Client: The target is Protease synthase and sporulation negative regulatory protein PAI 1, from Mycobacteriales.

Target sequence: MERQLTLEVRPADATRLDELADVAARTFPLACPPSCTPDDVAAFIAGNLTPDRFADYLGDPDRTVFTAIEDDRILGYAMLIAGVPDDPDVAAAVTARPAVELSKMYVLPDAHGAGASAALMSATLQHAASTAAASTWLGVNQKNVRAQRFYRKHGFEVTGTKTFRVGAHLEEDYVMVRPV

Starting minibinder sequence: MRELTPEQLEVVREAYRFAKSIPGIDDELLPYVVWEWALEYLADQFDEDGIEELFEEVLEYLR

Modelled complex:
């Protein structure tokens, strides 16, 4: 007898905000650069990754949130933001417009985590195509080699750099862009 | 088969101290946080195949 595990990606469900926020809080430390302090990590979670904040994100017409779900459990999420910010470095690096930012992608690192990342990426790229965007873009820490390899596998290429502040420290990111 | 050097193990220990200090850290995810932090310092010492082996060594070390 064959059993097939079904991993699905759905728009985030406003009735499941507690679960979504819990997944976001649990996964955020996985992406923190070494320059973050433990207190900075905790403060970011408390200020940004709460059920109330996710309610705001779901209500924002410029934001789209997808969840990866298996066996009725959220395994990860992605957040997309329409547009390109005023940051001159990003504006210079993201020339194919309109553009959609992949702002967040976080998954639980269990046996199905890699599949969830790929499924969330597929949903991201399908969304960008459905909105007639010319490109999708993201920022990634220059030292995060694993994330960069994943994005390159999915057609993103480095087109510039930007800085990003975490606490008192400036981080250096690549700006990566994928044409739609 | 690869074993971590004493210097590489010190990077893993420092990553562990960082991760353990995060208020509210999920103990089930702690080894993966340690791995991601340590990788920022160790990745340039390994080729692609070595990075996959390094992951397994770090998880085993933290057991």
């Amino acid at each position: 007898m064959e059993r097939q595990l079904t991993l699905e990606v759905r728009p985030a469900d406003a009735t499941r905000l507690d679960e979504l926020a819990d997944v976001a809080a649990r996964t955020f430390p996985l992406a923190c650069p070494p320059s973050c302090t433990p207190d900075d990590v905790a403060a970011f979670i408390a200020g940004n990754l709460t059920p109330d904040r996710f309610a705001d994100y779901l209500g924002d017409p410029d934001r789209t949130v997808f969840t990866a779900i298996e066996d009725d459990r959220i395994l990860g999420y992605a957040m997309l933001i329409a547009g390109v910010p005023d940051d001159p470095d990003v504006a210079a690096a993201v020339t194919a417009r309109p553009a959609v930012e992949l702002s967040k992608m976080y998954v639980l690192p269990d046996a199905h985590g890699a599949g969830a990342s790929a499924a969330l990426m597929s949903a991201t790229l399908q969304h960008a195509a459905s909105t007639a965007a010319a490109s999708t873009w993201l920022g990634v820490n220059q030292k995060n080699v694993r994330a960069q390899r994943f994005y390159r596998k999915h057609g993103f290429e480095v087109t510039g750099t930007k800085t990003f502040r975490v606490g008192a420290h400036l981080e250096e990111d690549y700006v990566m862009v994928r044409p739609v | 088969m690869r074993e971590l050097t004493p210097e590489q193990l010190e990077v893993v220990r420092e990553a562990y101290r960082f991760a353990k200090s995060i208020p509210g850290i999920d103990d089930e995810l702690l080894p993966y946080v340690v791995w991601e932090w340590a990788l920022e310092y160790l990745a340039d010492q390994f080729d692609e195949d070595g990075i996959e082996e390094l992951f397994e060594e770090v998880l085993e070390y933290l057991r």

Consultant: All structures and binding outcomes here are computed predictions, and none comes from an experiment.

Client: What does the binder mutation E40M do in the first round?

Consultant: Predicted affinity increases sharply. In the binder's second helix, E40 touches only the target's P34. Methionine keeps that contact and also reaches the target's A31, K143 and N144. A flexible, uncharged side chain probably suits this spot because it can settle against alanine, proline and the carbon stretch of lysine without burying a charge. The E40M variant becomes the working design.

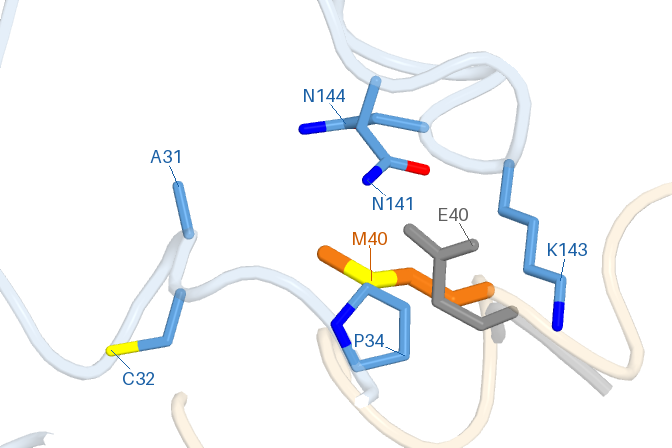
E40M is shown near target A31, P34, K143 and N144, with the old side chain in gray, the new one in orange and target residues in blue. Throughout, dashed lines are the polar contacts of just the one model drawn; the text follows the consensus of the predictions, so the two can differ.

Client: How does E36D+E48K fare on top of that?

Consultant: Computed binding goes down a long way, and the binder can no longer be placed reliably on the target. Beforehand, its E36 lies against target L30 and forms a salt bridge with target R146, while its E48 grazes target R149. The shorter aspartate may fall short of its partners, and lysine may repel R149, but neither idea can be checked without a dependable structure. Both mutations are dropped.

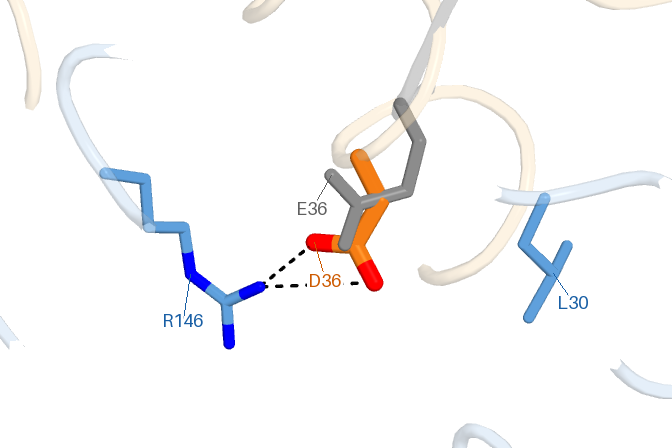
The binder's E36D is shown with target L30 and R146.

Client: What about F18W+A43G?

Consultant: Predicted affinity is higher. In the binder's first helix, F18 meets only target P38, whereas tryptophan spreads across target C32, P38 and V41 and hydrogen-bonds to the backbone of C36. Its larger ring system carries an NH donor that phenylalanine lacks. In the second helix, A43G gives up a contact with target V145. Tryptophan is the likelier source of the gain, though this round does not separate the mutations. Both join E40M in the working design.

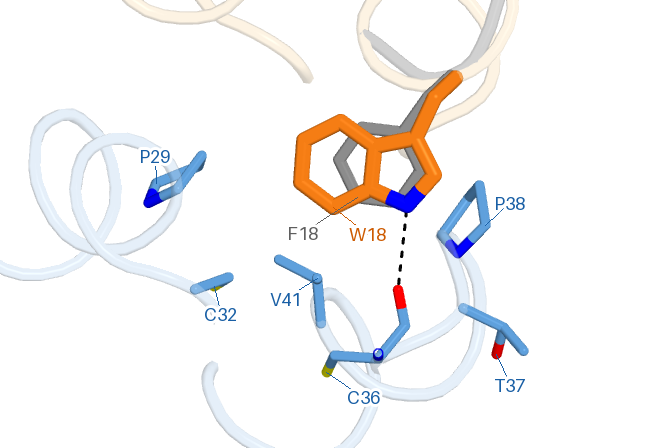
The binder's F18W is shown with target C32, C36, P38 and V41.

Client: And Y41F, in the second helix?

Consultant: Predicted affinity is essentially unchanged. Either ring rests on the target's P34, which suggests that the tyrosine hydroxyl adds little to this contact. The working design keeps Y41.

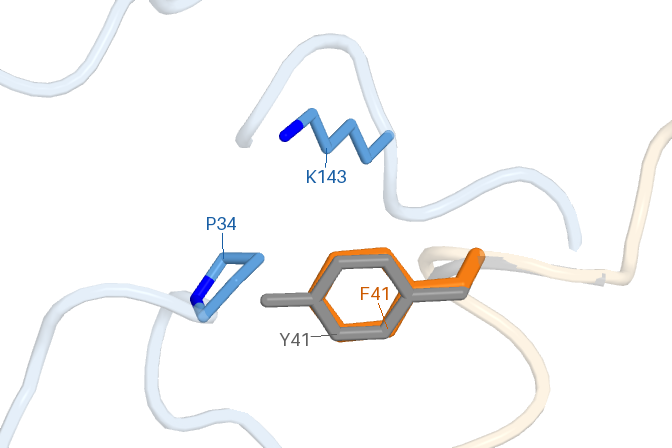
The binder's Y41F appears beside target P34 and K143.

Client: What happens with E57V?

Consultant: Computed binding stays about level. This position in the binder's third helix makes no lasting contact with the target as glutamate or as valine, so the lost charge has no evident partner there. The mutation is not kept.

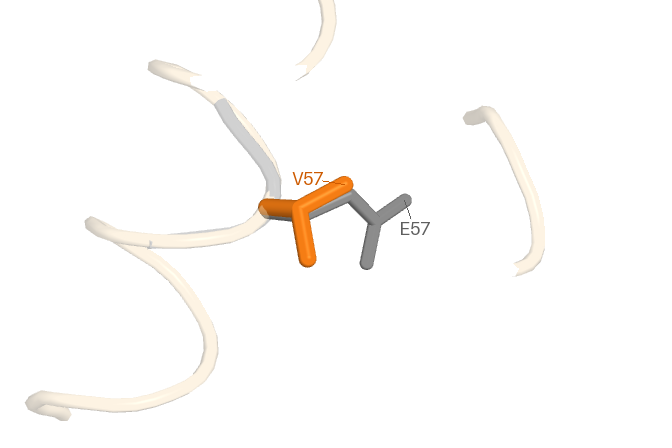
The binder's E57V is shown, with no target residue near enough to draw.

Client: How does W18F+M40F compare with the working design?

Consultant: Predicted affinity decreases. Back as phenylalanine, binder position 18 retains target P38 but loses C32, V41 and the hydrogen bond to C36. At binder position 40, the ring keeps target P33, P34, K143 and N144 while trading A31 for C32 and N141. The binder's E48 also settles against target R149.

Those additions evidently do not make up for the losses. The result fits a useful role for W18, although a rigid ring at position 40 could carry its own cost. W18 and M40 stay.

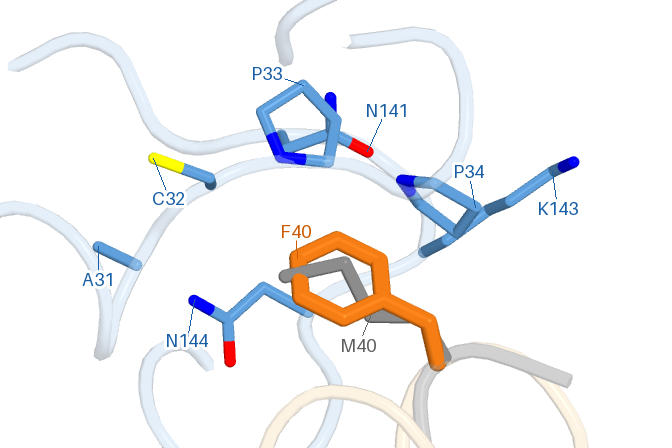
The binder's M40F is shown among target A31, C32, P33, P34, N141, K143 and N144.

Client: What does L29Y do?

Consultant: Predicted affinity is much lower. In the binder's second helix, L29 sits against target R26 and P109. Tyrosine keeps both, adds target L108 and D110, and hydrogen-bonds to R26. Elsewhere, however, the binder's loop residues I22 and I25 come off target P29, its D26 loses packing against R26, and its E28 ends up near the like-charged target D110.

The bulkier ring seems to gain local contacts by shifting its neighbours out of place, so a mutation has to be judged across the whole interface. The working design retains L29.

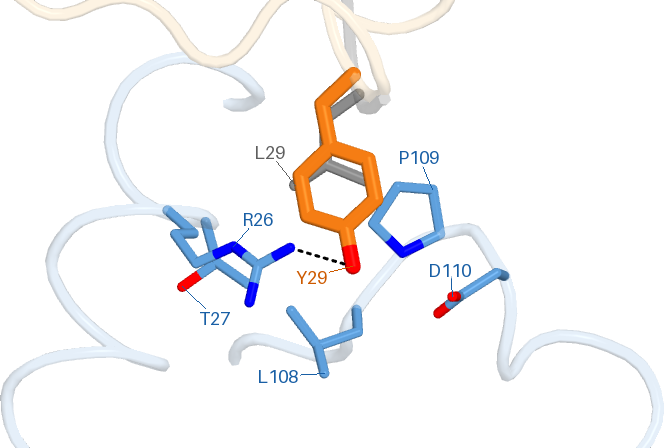
The binder's L29Y is shown with target R26, L108, P109 and D110.

Client: What comes of Y32F+V33M?

Consultant: Computed binding goes down steeply. Binder position 32 still touches target P109, but position 33, which spans target P29 and L30 as valine, holds only L30 as methionine. The binder's I25 also leaves P29 and its D26 loses packing against target R26, although W18 picks up P29. A long side chain may fit poorly where compact valine sits, but the missing hydroxyl at position 32 could also matter. Neither mutation is carried forward.

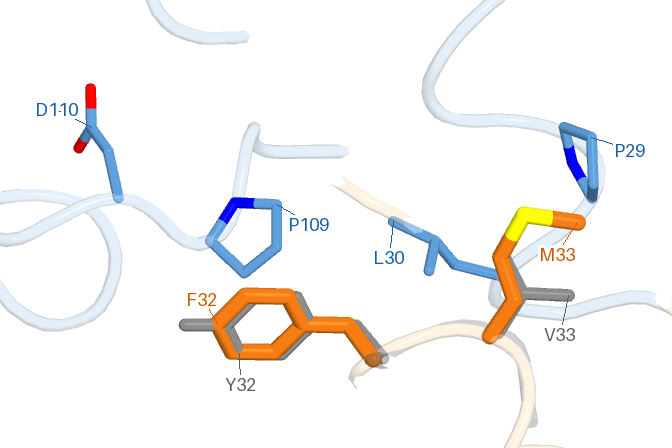
The binder's Y32F+V33M is shown with target P29, L30, P109 and D110.

Client: And the round with E48D?

Consultant: There is no real change in predicted affinity. In the binder's third helix, E48 only brushes target R149, while aspartate forms a salt bridge with it. Such pairs often yield little near a protein's surface, where both charges already interact well with water, and that may apply here. The working design keeps E48.

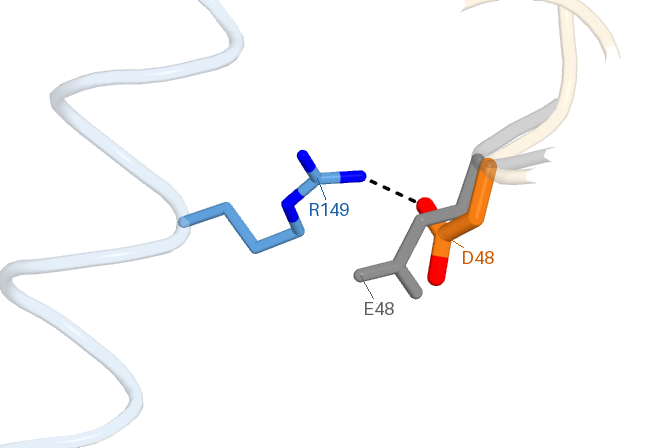
The binder's E48D appears next to target R149.

Client: How about V33I?

Consultant: Computed binding holds roughly steady. Isoleucine preserves valine's contacts with target P29 and L30. Both are hydrophobic and branch close to the backbone, so the site appears to accept an extra carbon in that shape without rewarding it. V33 stays.

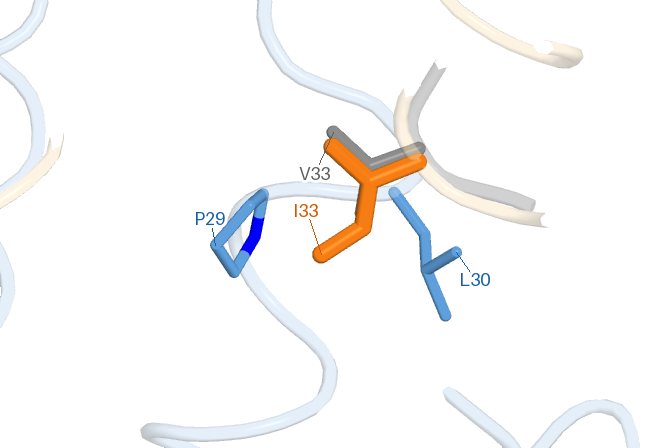
The binder's V33I is shown against target P29 and L30.

Client: What is the outcome for E36Y+E48G?

Consultant: Predicted affinity is lower. Tyrosine at binder position 36 touches target L30 and R146 but cannot reproduce glutamate's salt bridge, and the binder's W35 loses its hold on R146. Glycine at binder position 48 removes the faint contact with target R149 and may loosen the third helix. Together with the E36D+E48K round, this suggests that both the length and charge of E36 matter, though position 48 changes each time too. The pair is set aside.

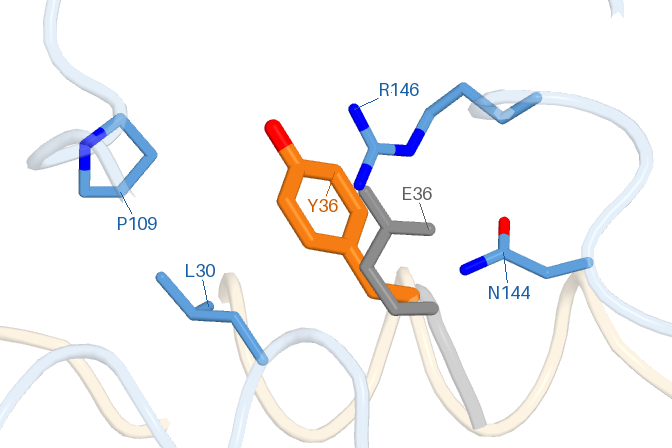
The binder's E36Y is shown with target L30, P109, N144 and R146.

Client: Where does W18E+W37M lead?

Consultant: Computed binding goes down. Glutamate at binder position 18 just skims target P38, giving up the contacts with C32 and V41 and the hydrogen bond to C36. The binder's W37 has only a marginal contact with target P34, and methionine has no stable one. The binder's I22 also slips off target P29. A charged side chain is probably a poor substitute for a broad ring on this largely nonpolar patch, although W37M may share the blame. Both tryptophans remain.

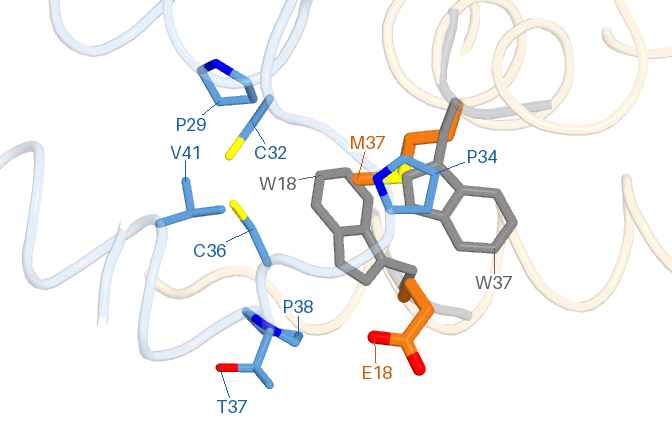
The binder's W18E+W37M is shown with target P29, C32, P34, C36, P38 and V41.

Client: What about L29I+V33R?

Consultant: Predicted affinity decreases greatly, and no trustworthy bound arrangement emerges. In the working design, L29 contacts target R26 and P109, and V33 contacts target P29 and L30. Arginine would bring a long, charged side chain to a small hydrophobic site, while isoleucine moves the branch point at position 29. Either could spoil the fit, but there are no reliable new contacts to show how. Both are discarded.

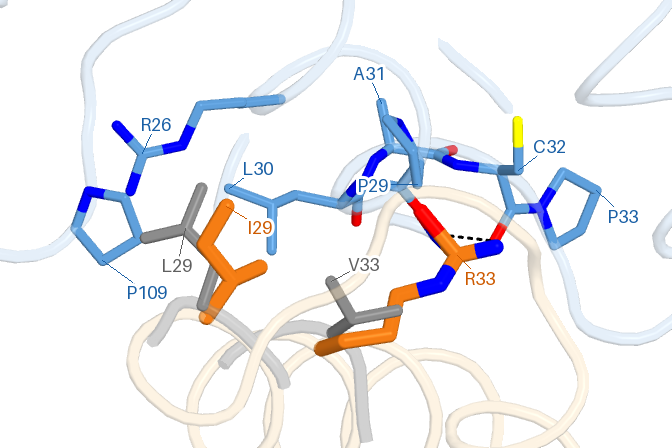
The binder's L29I+V33R is shown with target R26, P29, L30 and P109.

Client: How does I25M+Y32M turn out?

Consultant: Predicted affinity is far lower. The binder's loop residue I25 leans on target P29, and methionine there finds no steady partner. Binder position 32 still reaches target P109 without its ring, while M40 loses target A31. Methionine is hydrophobic, but it may lack the shape that a branched or aromatic side chain supplies at these sites. The two effects cannot be separated, and the working design stays as it is.

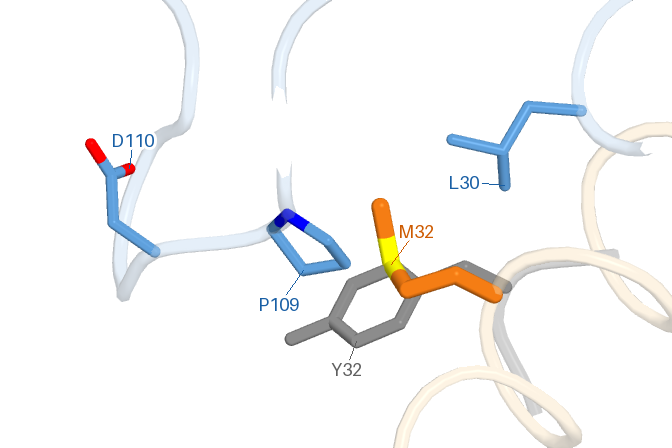
The binder's Y32M appears with target L30, P109 and D110.

Client: What does S21G change?

Consultant: Computed binding is about the same. S21, in the binder's first helix, lies against target P38, and glycine hardly reaches it. The serine contact seems dispensable, perhaps because the binder's W18, I22 and P23 also cover that proline. S21 is retained.

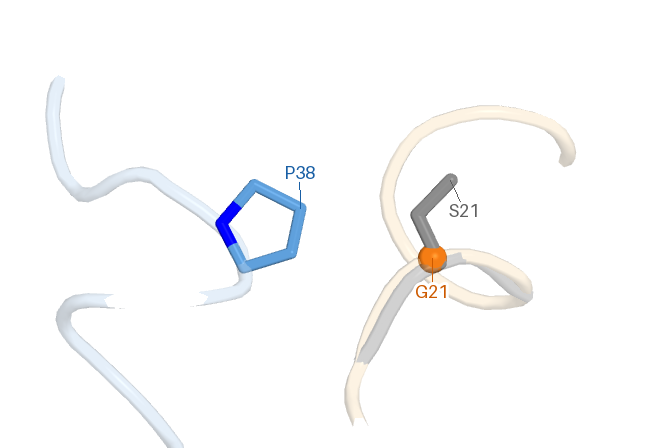
The binder's S21G is shown beside target P38.

Client: And L9M?

Consultant: Predicted affinity scarcely moves. Neither leucine nor methionine at this position in the binder's first helix has a persistent contact with the target, so the swap offers the interface nothing obvious. It is not adopted.

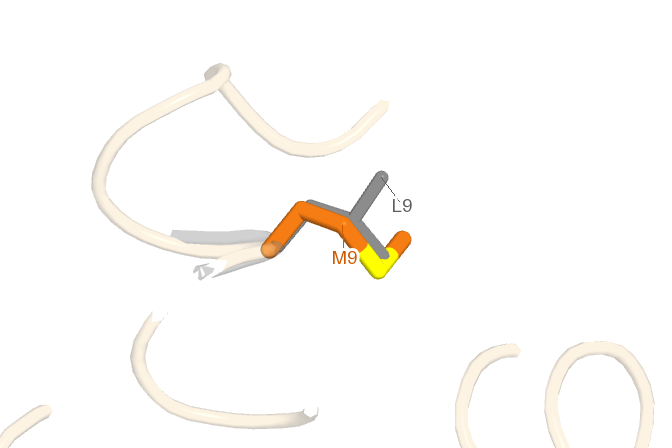
The binder's L9M is shown, with no target residue within drawing range.

Client: What happens with D26E+F46Y?

Consultant: Computed binding goes down. Both positions lie in binder loops and keep their own contacts: position 26 still touches and forms a salt bridge with target R26, and position 46 still grazes target R149. The losses are elsewhere, as the binder's I22 leaves target V41 and its I25 leaves target P29. The longer glutamate may preserve the bridge by displacing its loop, though F46Y cannot be ruled out. Neither is kept.

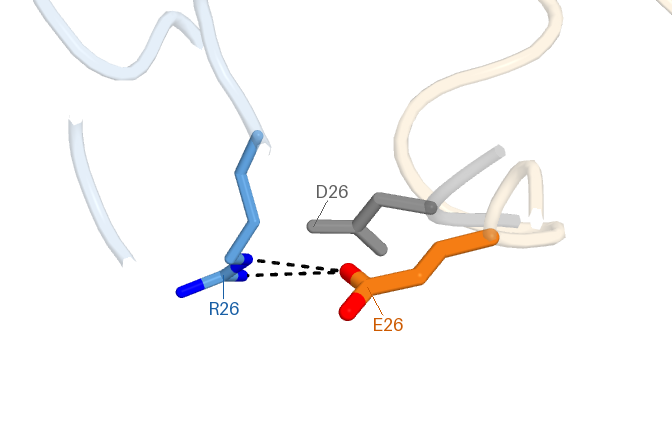
The binder's D26E is shown with target R26.

Client: Which design comes out best overall?

Consultant: The working design with F18W+E40M+A43G. Its predicted affinity is much higher than that of the starting design, and its interface is modelled with confidence.

Final sequence: MRELTPEQLEVVREAYRWAKSIPGIDDELLPYVVWEWALMYLGDQFDEDGIEELFEEVLEYLR

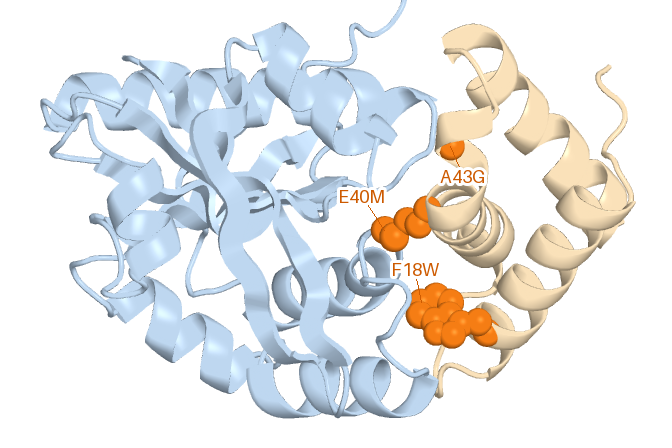
The whole final complex is shown with the target in pale blue, the binder in pale orange and the side chains that differ from the start as orange spheres.

Client: So what does this target want from a binder?

Consultant: The predictions favor well-fitted nonpolar side chains along the target's proline-rich stretch from P29 to P38. The clearest case is methionine at binder position 40, against target A31, P33, P34, K143 and N144. Tryptophan at position 18 also appears favored, covering target C32, P38 and V41 and bonding to the C36 backbone, though its evidence comes from paired mutations. At position 41, either tyrosine or phenylalanine serves against target P34.

Around target R26, P29, L30 and P109, the predictions favor preserving the binder's fit: leucine at 29, valine or isoleucine at 33, and probably tyrosine at 32, with I22 and I25 seated on P29. The best design also pairs binder D26 with target R26, and binder E36, alongside W35, with target R146.

They argue against tyrosine at 29 and, less certainly because the mutations come in pairs, against long side chains at 33, a charge at 18, methionine at 25 or 32, and changing the length of the acids at 26 and 36. An added salt bridge to target R149 brings no clear gain in computed binding, and new contacts are a poor trade when the binder's loop comes away from target P29.